Engineer: The target is a type II toxin-antitoxin system HigB family toxin from Cyanophyceae: MHLISVGKLIKAAAQYPNTVEIVKNFAKKVENSNWRNLIDVQADYPSAEAVGRFTVFNIKGNRYRLILAIDYESQVASFKYFLNHADYSKDEWKNDPHY

The starting nanobody, numbered sequentially rather than by an antibody scheme, is: QVQLQESGGGLVAAGGSLRLSCAASGNTSNIFLMGWYRQAPGKERELVASISRDGKTIYADSVKGRFTISRDNAKNTVYLAMASLKPEDTAVYYCAAHVERSGDGVSRYDEVHVYWGQGTQVTVSS

Predicted structure:
């Protein structure tokens, strides 16, 4: 897949301790994947879920959520949000016009 | 803001070859991805091949080993070399350009906008 905004993803993750290498490895995995649907995503990330038009991934167990917009037709994934559990639970990211 | 001009479609016998071209013009500086899609009657549009600004390519499984996408960055043009054509490759082929734009005042992250060509017919006779 083509992952855009990788630099913004790394910057957002860097606000939290011990996240940058995990997120770099996640970005490489997305770039090397050809996910056709959510089932393919869940084969690699079993706890991934579709929420609205976004796909939500768990990072460092339940501590963080990484949110992508995935367009399976074009094989383009876009970084949207990197949130700790508390901020994710506020649902403010659902106010995104692309949700 | 981006205009796409496709060429090279036509009628070809099975086992034959075609080369599609797509030239981008207008505000092309933020194009990060160009690609080819196809749609046969009564079917959903599908990605055939795409190429990023840094040269990363993606192919549909059905065309791997037969089709080659390439890019001339100086001309903002992509090409699709199609070999060993099959009747199943018969479709309208669309060029697309993906542009990265700054997000709106609500989103602080980049948005993707897609520009489409008018399409070119490829017909493969048995």
């Amino acid at each position: 897949m083509h992952l855009i905004s990788v630099g913004k993803l790394i910057k957002a993750a860097a606000q939290y301790p011990n996240t940058v290498e995990i997120v770099k490895n996640f970005a490489k995995k997305v770039e090397n994947s050809n996910w056709r649907n959510l089932i393919d995503v869940q084969a690699d990330y079993p706890s991934a879920e579709a929420v609205g038009r976004f796909t939500v991934f768990n990072i460092k167990g339940n501590r963080y959520r990484l949110i992508l917009a995935i367009d399976y037709e074009s094989q383009v994934a876009s970084f949207k949000y990197f949130l700790n559990h508390a901020d994710y639970s506020k649902d403010e990211w659902k106010n995104d016009p692309h949700y | 803001q981006v205009q796409l001009q496709e060429s090279g479609g036509g009628l070809v016998a099975a086992g034959g070859s075609l080369r599609l071209s797509c030239a981008a013009s207008g505000n092309t500086s933020n194009i990060f991805l160009m690609g080819w899609y196809r749609q046969a009657p009564g079917k959903e549009r599908e990605l055939v091949a795409s190429i990023s600004r840094d040269g990363k390519t993606i192919y549909a499984d059905s065309v791997k080993g037969r089709f080659t996408i390439s890019r001339d960055n100086a001309k903002n043009t992509v090409y699709l070399a199609m070999a060993s054509l099959k009747p199943e490759d018969t479709a309208v082929y669309y060029c697309a350009a993906h542009v990265e734009r700054s997000g709106d005042g609500v989103s602080r992250y980049d948005e993707v906008h897609v520009y489409w060509g008018q399409g070119t017919q490829v017909t493969v006779s048995s």

Analyst: All structures and binding changes here are computed predictions, not laboratory measurements.

Engineer: What does Lys56Ser/Glu100His do to the binder?

Analyst: It is expected to hurt badly. In CDR2, Lys56 forms a salt bridge with target Glu31, hydrogen-bonds to the backbones of Met1 and Glu31, and rests against His2. Glu100 in CDR3 only grazes target Ser5. The mutant has no reliable pose, plausibly because serine lacks lysine's reach and charge. The starting design remains the reference.

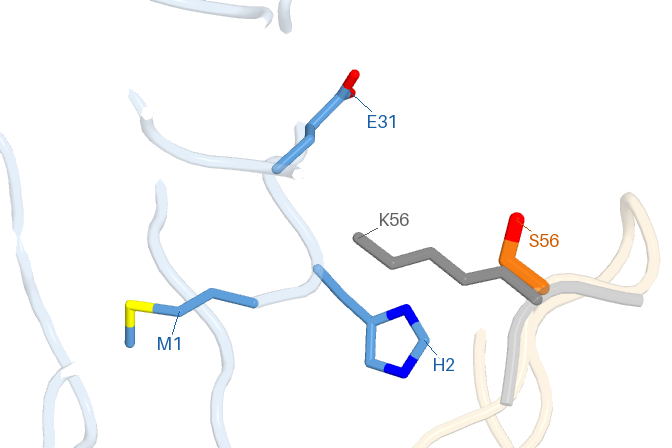
Lys56Ser is shown with the old side chain gray, the new one orange, and target Met1, His2 and Glu31 blue. In every panel, a dashed line is a polar contact in that particular model; a bond that most other predictions lack is treated as absent in the text.

Engineer: And Tyr109Arg/Val112Asp, in CDR3?

Analyst: That is also expected to hurt greatly. Tyr109 lay against target Tyr81, and Val112 brushed Ile4 and Ser78; both replacements merely skim target His98. Binder Asp110 loses its salt bridge to target Lys8, so the new charges may displace the loop.

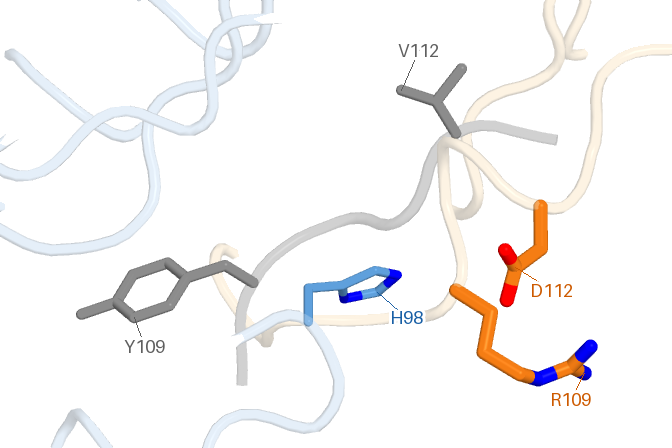
Tyr109Arg/Val112Asp appears near target His98, with the old binder laid onto the new pose.

Engineer: What about Glu100Val/Tyr109His?

Analyst: This pair is expected to help and becomes the reference. His109 keeps the contact with target Tyr81 and adds hydrogen bonds to Lys80 and Asp96, while Val100 lightly touches target Ile4. Histidine's ability to donate and accept hydrogen bonds may suit that charged patch, though neither substitution is isolated.

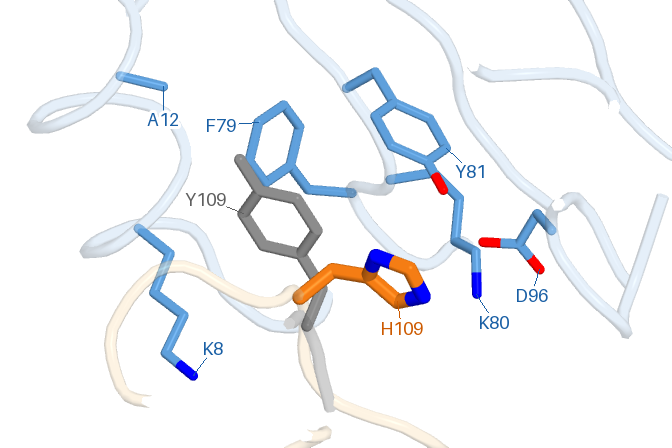
Tyr109His is shown with target Lys80, Tyr81 and Asp96.

Engineer: How does Ser52Pro/His109Tyr fare?

Analyst: It is expected to hurt. Pro52 in CDR2 sits more snugly against target His2 than serine did, but binder Lys56 loses its backbone hydrogen bonds and His2 contact. Tyr109 leans on target Asp96 without histidine's hydrogen bonds. Either loss could matter.

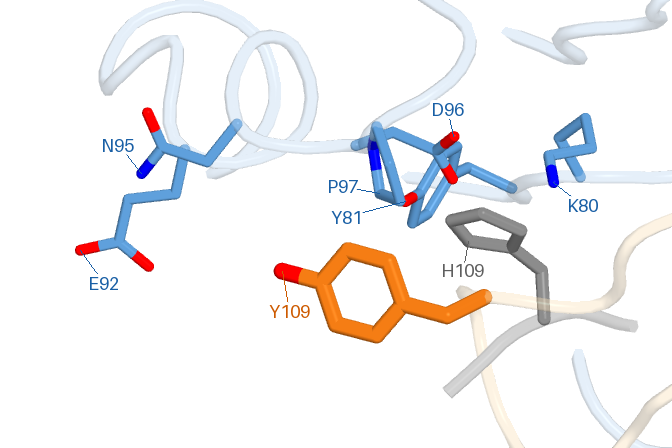
His109Tyr appears near target Lys80, Tyr81 and Asp96, with the old binder laid onto the new pose.

Engineer: And Ile58Lys/His109Tyr?

Analyst: This mutant is expected to hurt severely, and it cannot be placed with confidence. Ile58 in CDR2 had covered target Met1 and His2. Since Tyr109 allowed a pose before, I suspect a charge fits poorly at 58.

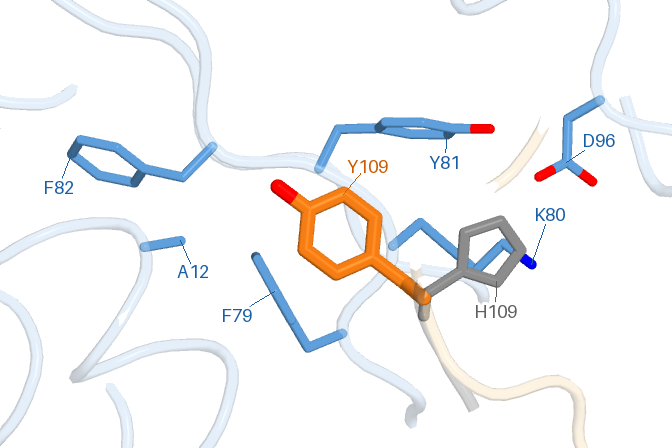
His109Tyr is drawn beside target Lys80, Tyr81 and Asp96.

Engineer: What comes of Asp104Ser/Val112Ile, in CDR3?

Analyst: Together they are expected to help, giving a new reference. Position 104 has no stable target contact either way. Ile112 meets target Ile4 as valine did, and binder His109 gains a hydrogen bond to target Lys80's backbone. The larger hydrophobic side chain may fit better, but removing a charge could also contribute.

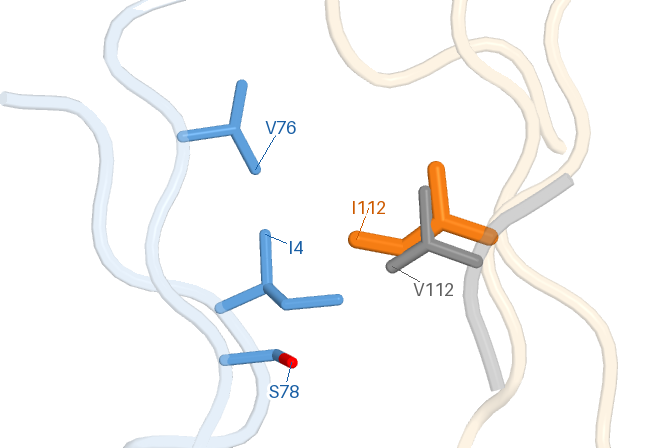
Val112Ile is shown with target Ile4, Val76 and Ser78.

Engineer: What about Ser50Glu/Lys56Arg?

Analyst: It is expected to hurt considerably. Ser50 in CDR2 hydrogen-bonded to target His2, alongside Lys56's bonds to target Met1 and Glu31, and now no dependable pose emerges. Both replacements are bulkier and may crowd this site, even though arginine keeps the charge.

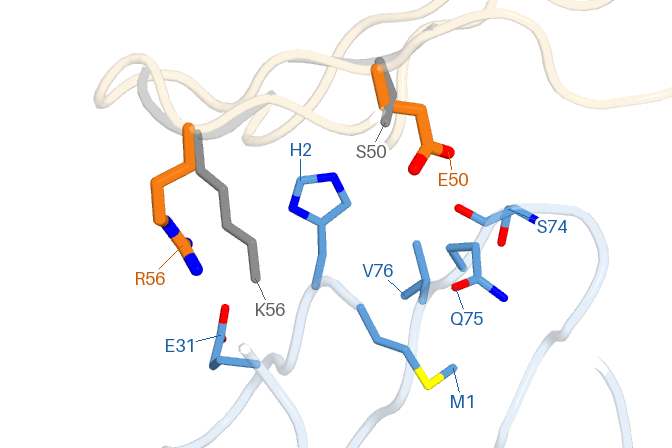
Ser50Glu/Lys56Arg is laid onto the earlier pose, near target Met1, His2 and Glu31.

Engineer: And Arg108Trp/Ile112Ser?

Analyst: These CDR3 substitutions are expected to hurt. Arg108's backbone hydrogen bond to target Lys8 gives way to tryptophan packing, and Ser112 only brushes target Ile4 and Ser78. Serine probably cannot replace isoleucine's hydrophobic contact.

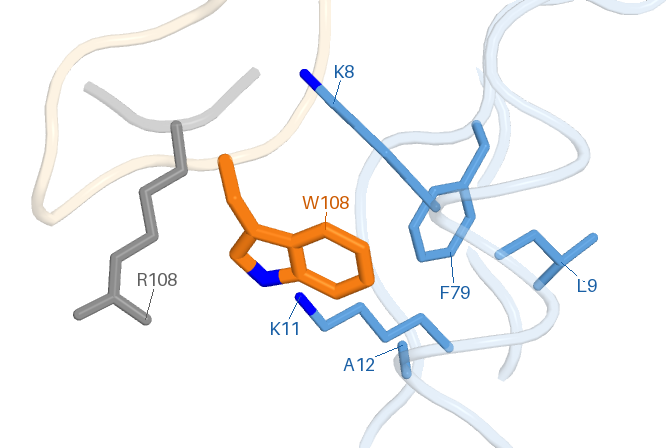
Arg108Trp is drawn with target Lys8, Ala12 and Phe79.

Engineer: How about Leu33Thr/Arg108Glu?

Analyst: That too is expected to hurt. Thr33 in CDR1 retains leucine's contact with target His2, but Glu108 loses the backbone bond to target Lys8. Binder His98 and Val100 gain contacts, which apparently do not offset that loss or the added polarity at 33.

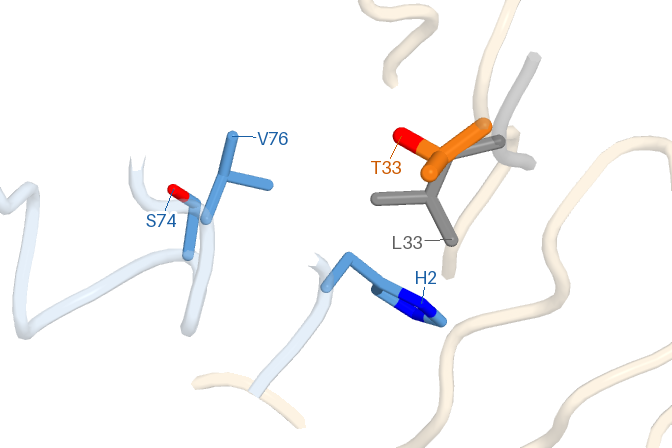
Leu33Thr is shown with target His2, Ser74 and Val76.

Engineer: And Leu33Phe/Arg108Trp?

Analyst: It is expected to hurt a great deal. Phe33 reaches target Val76 as well as His2, while Trp108 keeps the backbone bond and lies against target Lys8 and Phe79. These added contacts do not explain the result.

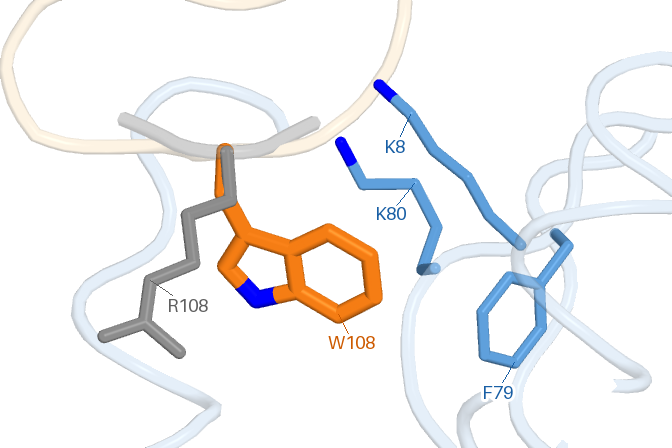
Arg108Trp appears beside target Lys8, Phe79 and Lys80.

Engineer: What does Leu33Tyr/Glu111Gln do?

Analyst: The pair is expected to hurt sharply. Tyr33 extends beyond target His2 to Ile4 and Val76, and Gln111 in CDR3 turns a faint contact with target His98 into a hydrogen bond. Again the contacts give no explanation, though both aromatic substitutions at 33 accompany large setbacks, suggesting a size limit.

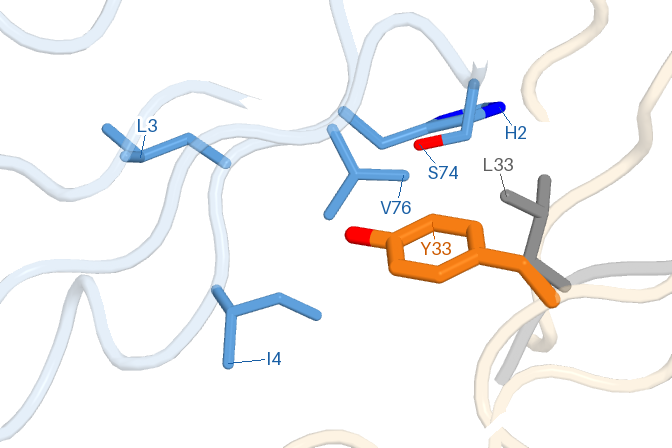
Leu33Tyr is drawn with target His2, Ile4 and Val76.

Engineer: And Leu33Val/His113Asp?

Analyst: This one is expected to help and is carried forward as the reference. Val33 still meets target His2, and CDR3 position 113 has no lasting target contact before or after. Binder His98 and Val100 settle against target Val76 and Ile4, respectively, and binder Glu111 hydrogen-bonds to target His98. Either substitution might let CDR3 seat better.

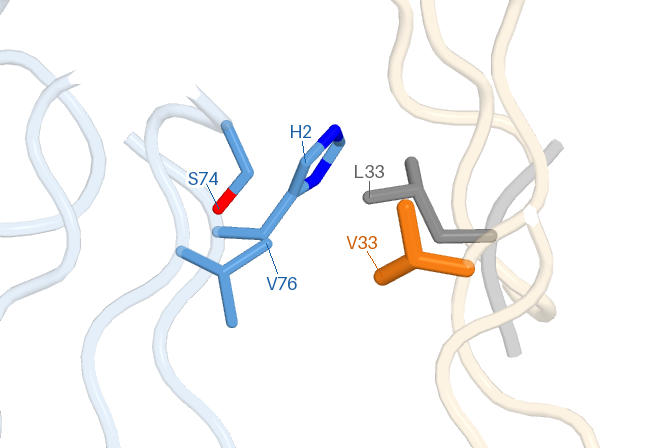
Leu33Val is shown with target His2, Ser74 and Val76.

Engineer: What about His98Leu/Val100Ser, in the binder's CDR3?

Analyst: It is expected to hurt substantially. Leu98 preserves the contact with target Val76, but Ser100 scarcely reaches target Ile4, and binder Ile112 leaves target Ser78. Losing valine's hydrophobic cover over Ile4 is a plausible cause.

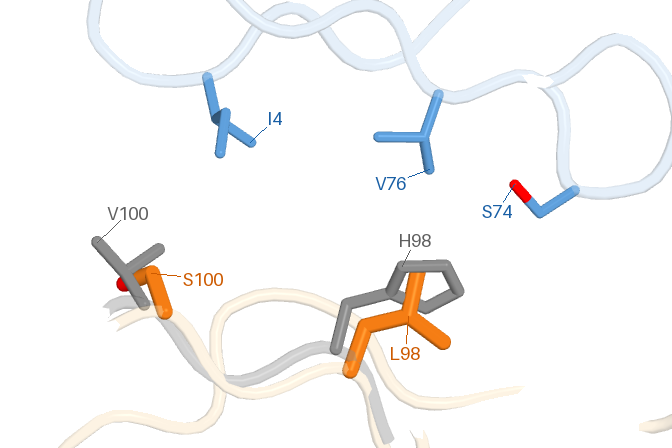
His98Leu/Val100Ser appears with target Ile4, Ser74 and Val76.

Engineer: And Lys56Leu/His98Ile?

Analyst: That mutant is expected to hurt badly. Ile98 still touches target Val76, and Leu56 still touches target His2, but lysine's salt bridge and hydrogen bonds are gone. Their loss may outweigh new framework contacts with target Glu73 and Ser74, although replacing binder His98 could also be costly.

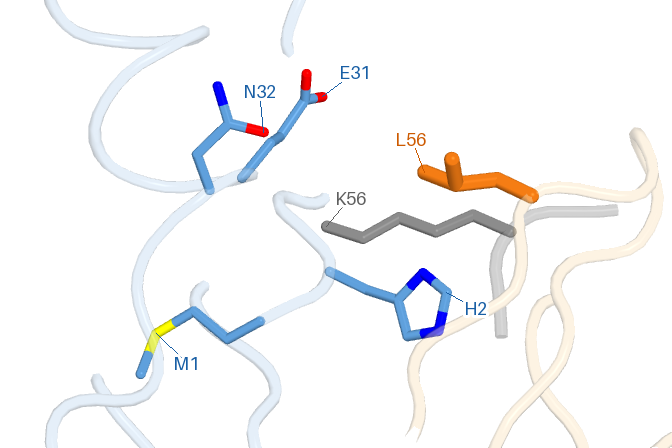
Lys56Leu is drawn with target Met1, His2 and Glu31.

Engineer: How does Val33Ile/Ile112Tyr compare?

Analyst: It is expected to make little difference, so the reference stays. Ile33 adds target Ile4 and Val76 to its His2 contact, while Tyr112 covers target Ile4 and Ser78 as isoleucine did. Both seem tolerated, unless opposing effects cancel.

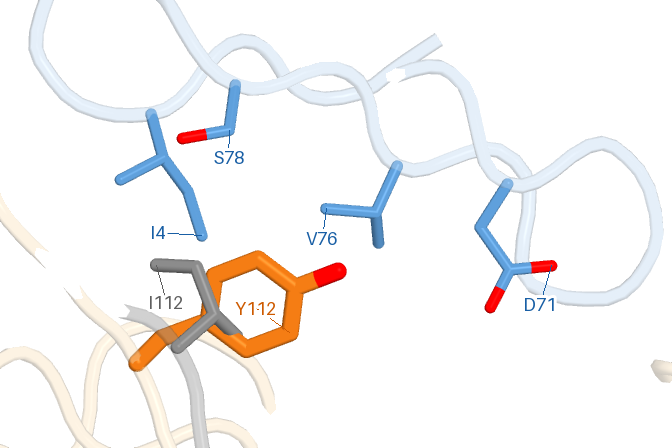
Ile112Tyr is shown with target Ile4, Val76 and Ser78.

Engineer: What about Ser50Ala/Ser102Asp?

Analyst: It is expected to hurt heavily. Asp102 in CDR3 turns a glancing contact with target Lys8 into a salt bridge, but Ala50 lacks the hydroxyl that bonded to target His2. That hydrogen bond may be worth more than the new charge pair.

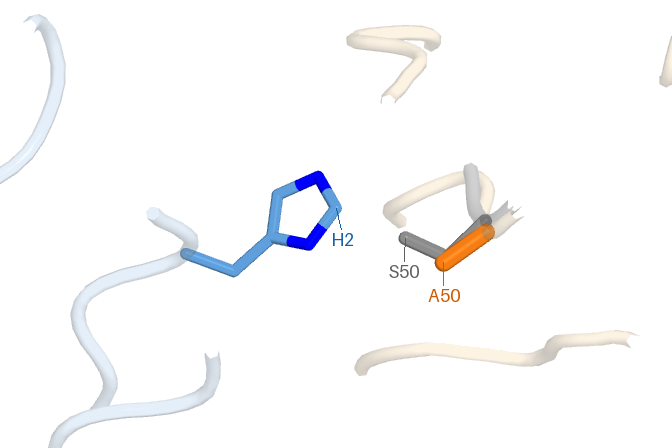
Ser50Ala appears beside target His2.

Engineer: And Ser50Glu/Ser102Asn?

Analyst: This is likewise expected to hurt greatly. Asn102, like serine, only grazes target Lys8, while Glu50 presses against target His2 without the hydrogen bond. That again points to Ser50's hydroxyl.

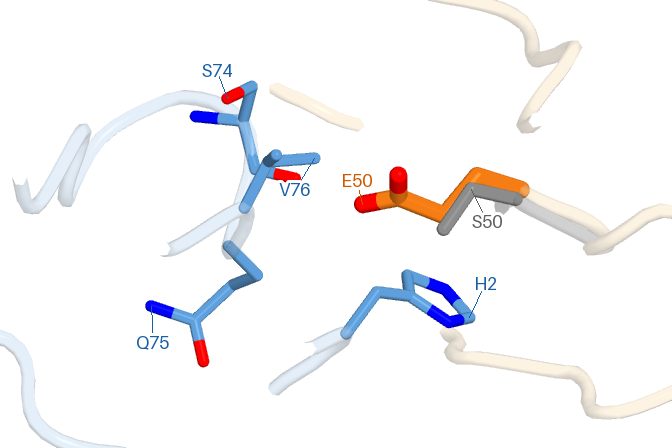
Ser50Glu is drawn with target His2, Ser74, Gln75 and Val76.

Engineer: Which design is best overall?

Analyst: The one carrying Leu33Val/Glu100Val/Asp104Ser/Tyr109His/Val112Ile/His113Asp, which is predicted to bind far better than the start: QVQLQESGGGLVAAGGSLRLSCAASGNTSNIFVMGWYRQAPGKERELVASISRDGKTIYADSVKGRFTISRDNAKNTVYLAMASLKPEDTAVYYCAAHVVRSGSGVSRHDEIDVYWGQGTQVTVSS

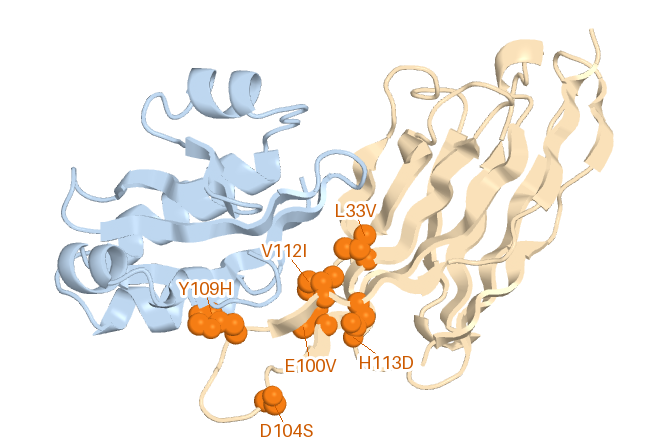
The final complex shows the target pale blue, the binder pale orange, and side chains that differ from the start as orange spheres.

Engineer: What does this target want from a binder?

Analyst: Around target Met1, His2 and Glu31, the predictions favor keeping the binder's Ser50 hydroxyl, Lys56 amine and hydrophobic Ile58, with an aliphatic residue such as valine at 33. Over target Ile4, Val76 and Ser78, they favor binder His98, Val100 and a sizeable, largely nonpolar residue at 112.

In the final model, binder His109 rests on target Lys80 and Tyr81, while binder Asp110, Glu111 and framework Arg45 form salt bridges with target Lys8, Lys80 and Glu73, respectively.

The predictions disfavor replacing binder Ser50, Lys56 or Arg108, aromatics at 33, lysine at 58, serine at 100, and serine or aspartate at 112. Because the substitutions come in pairs, these preferences are inferences, but preserving the existing hydrogen bonds appears to matter more than simply adding contacts.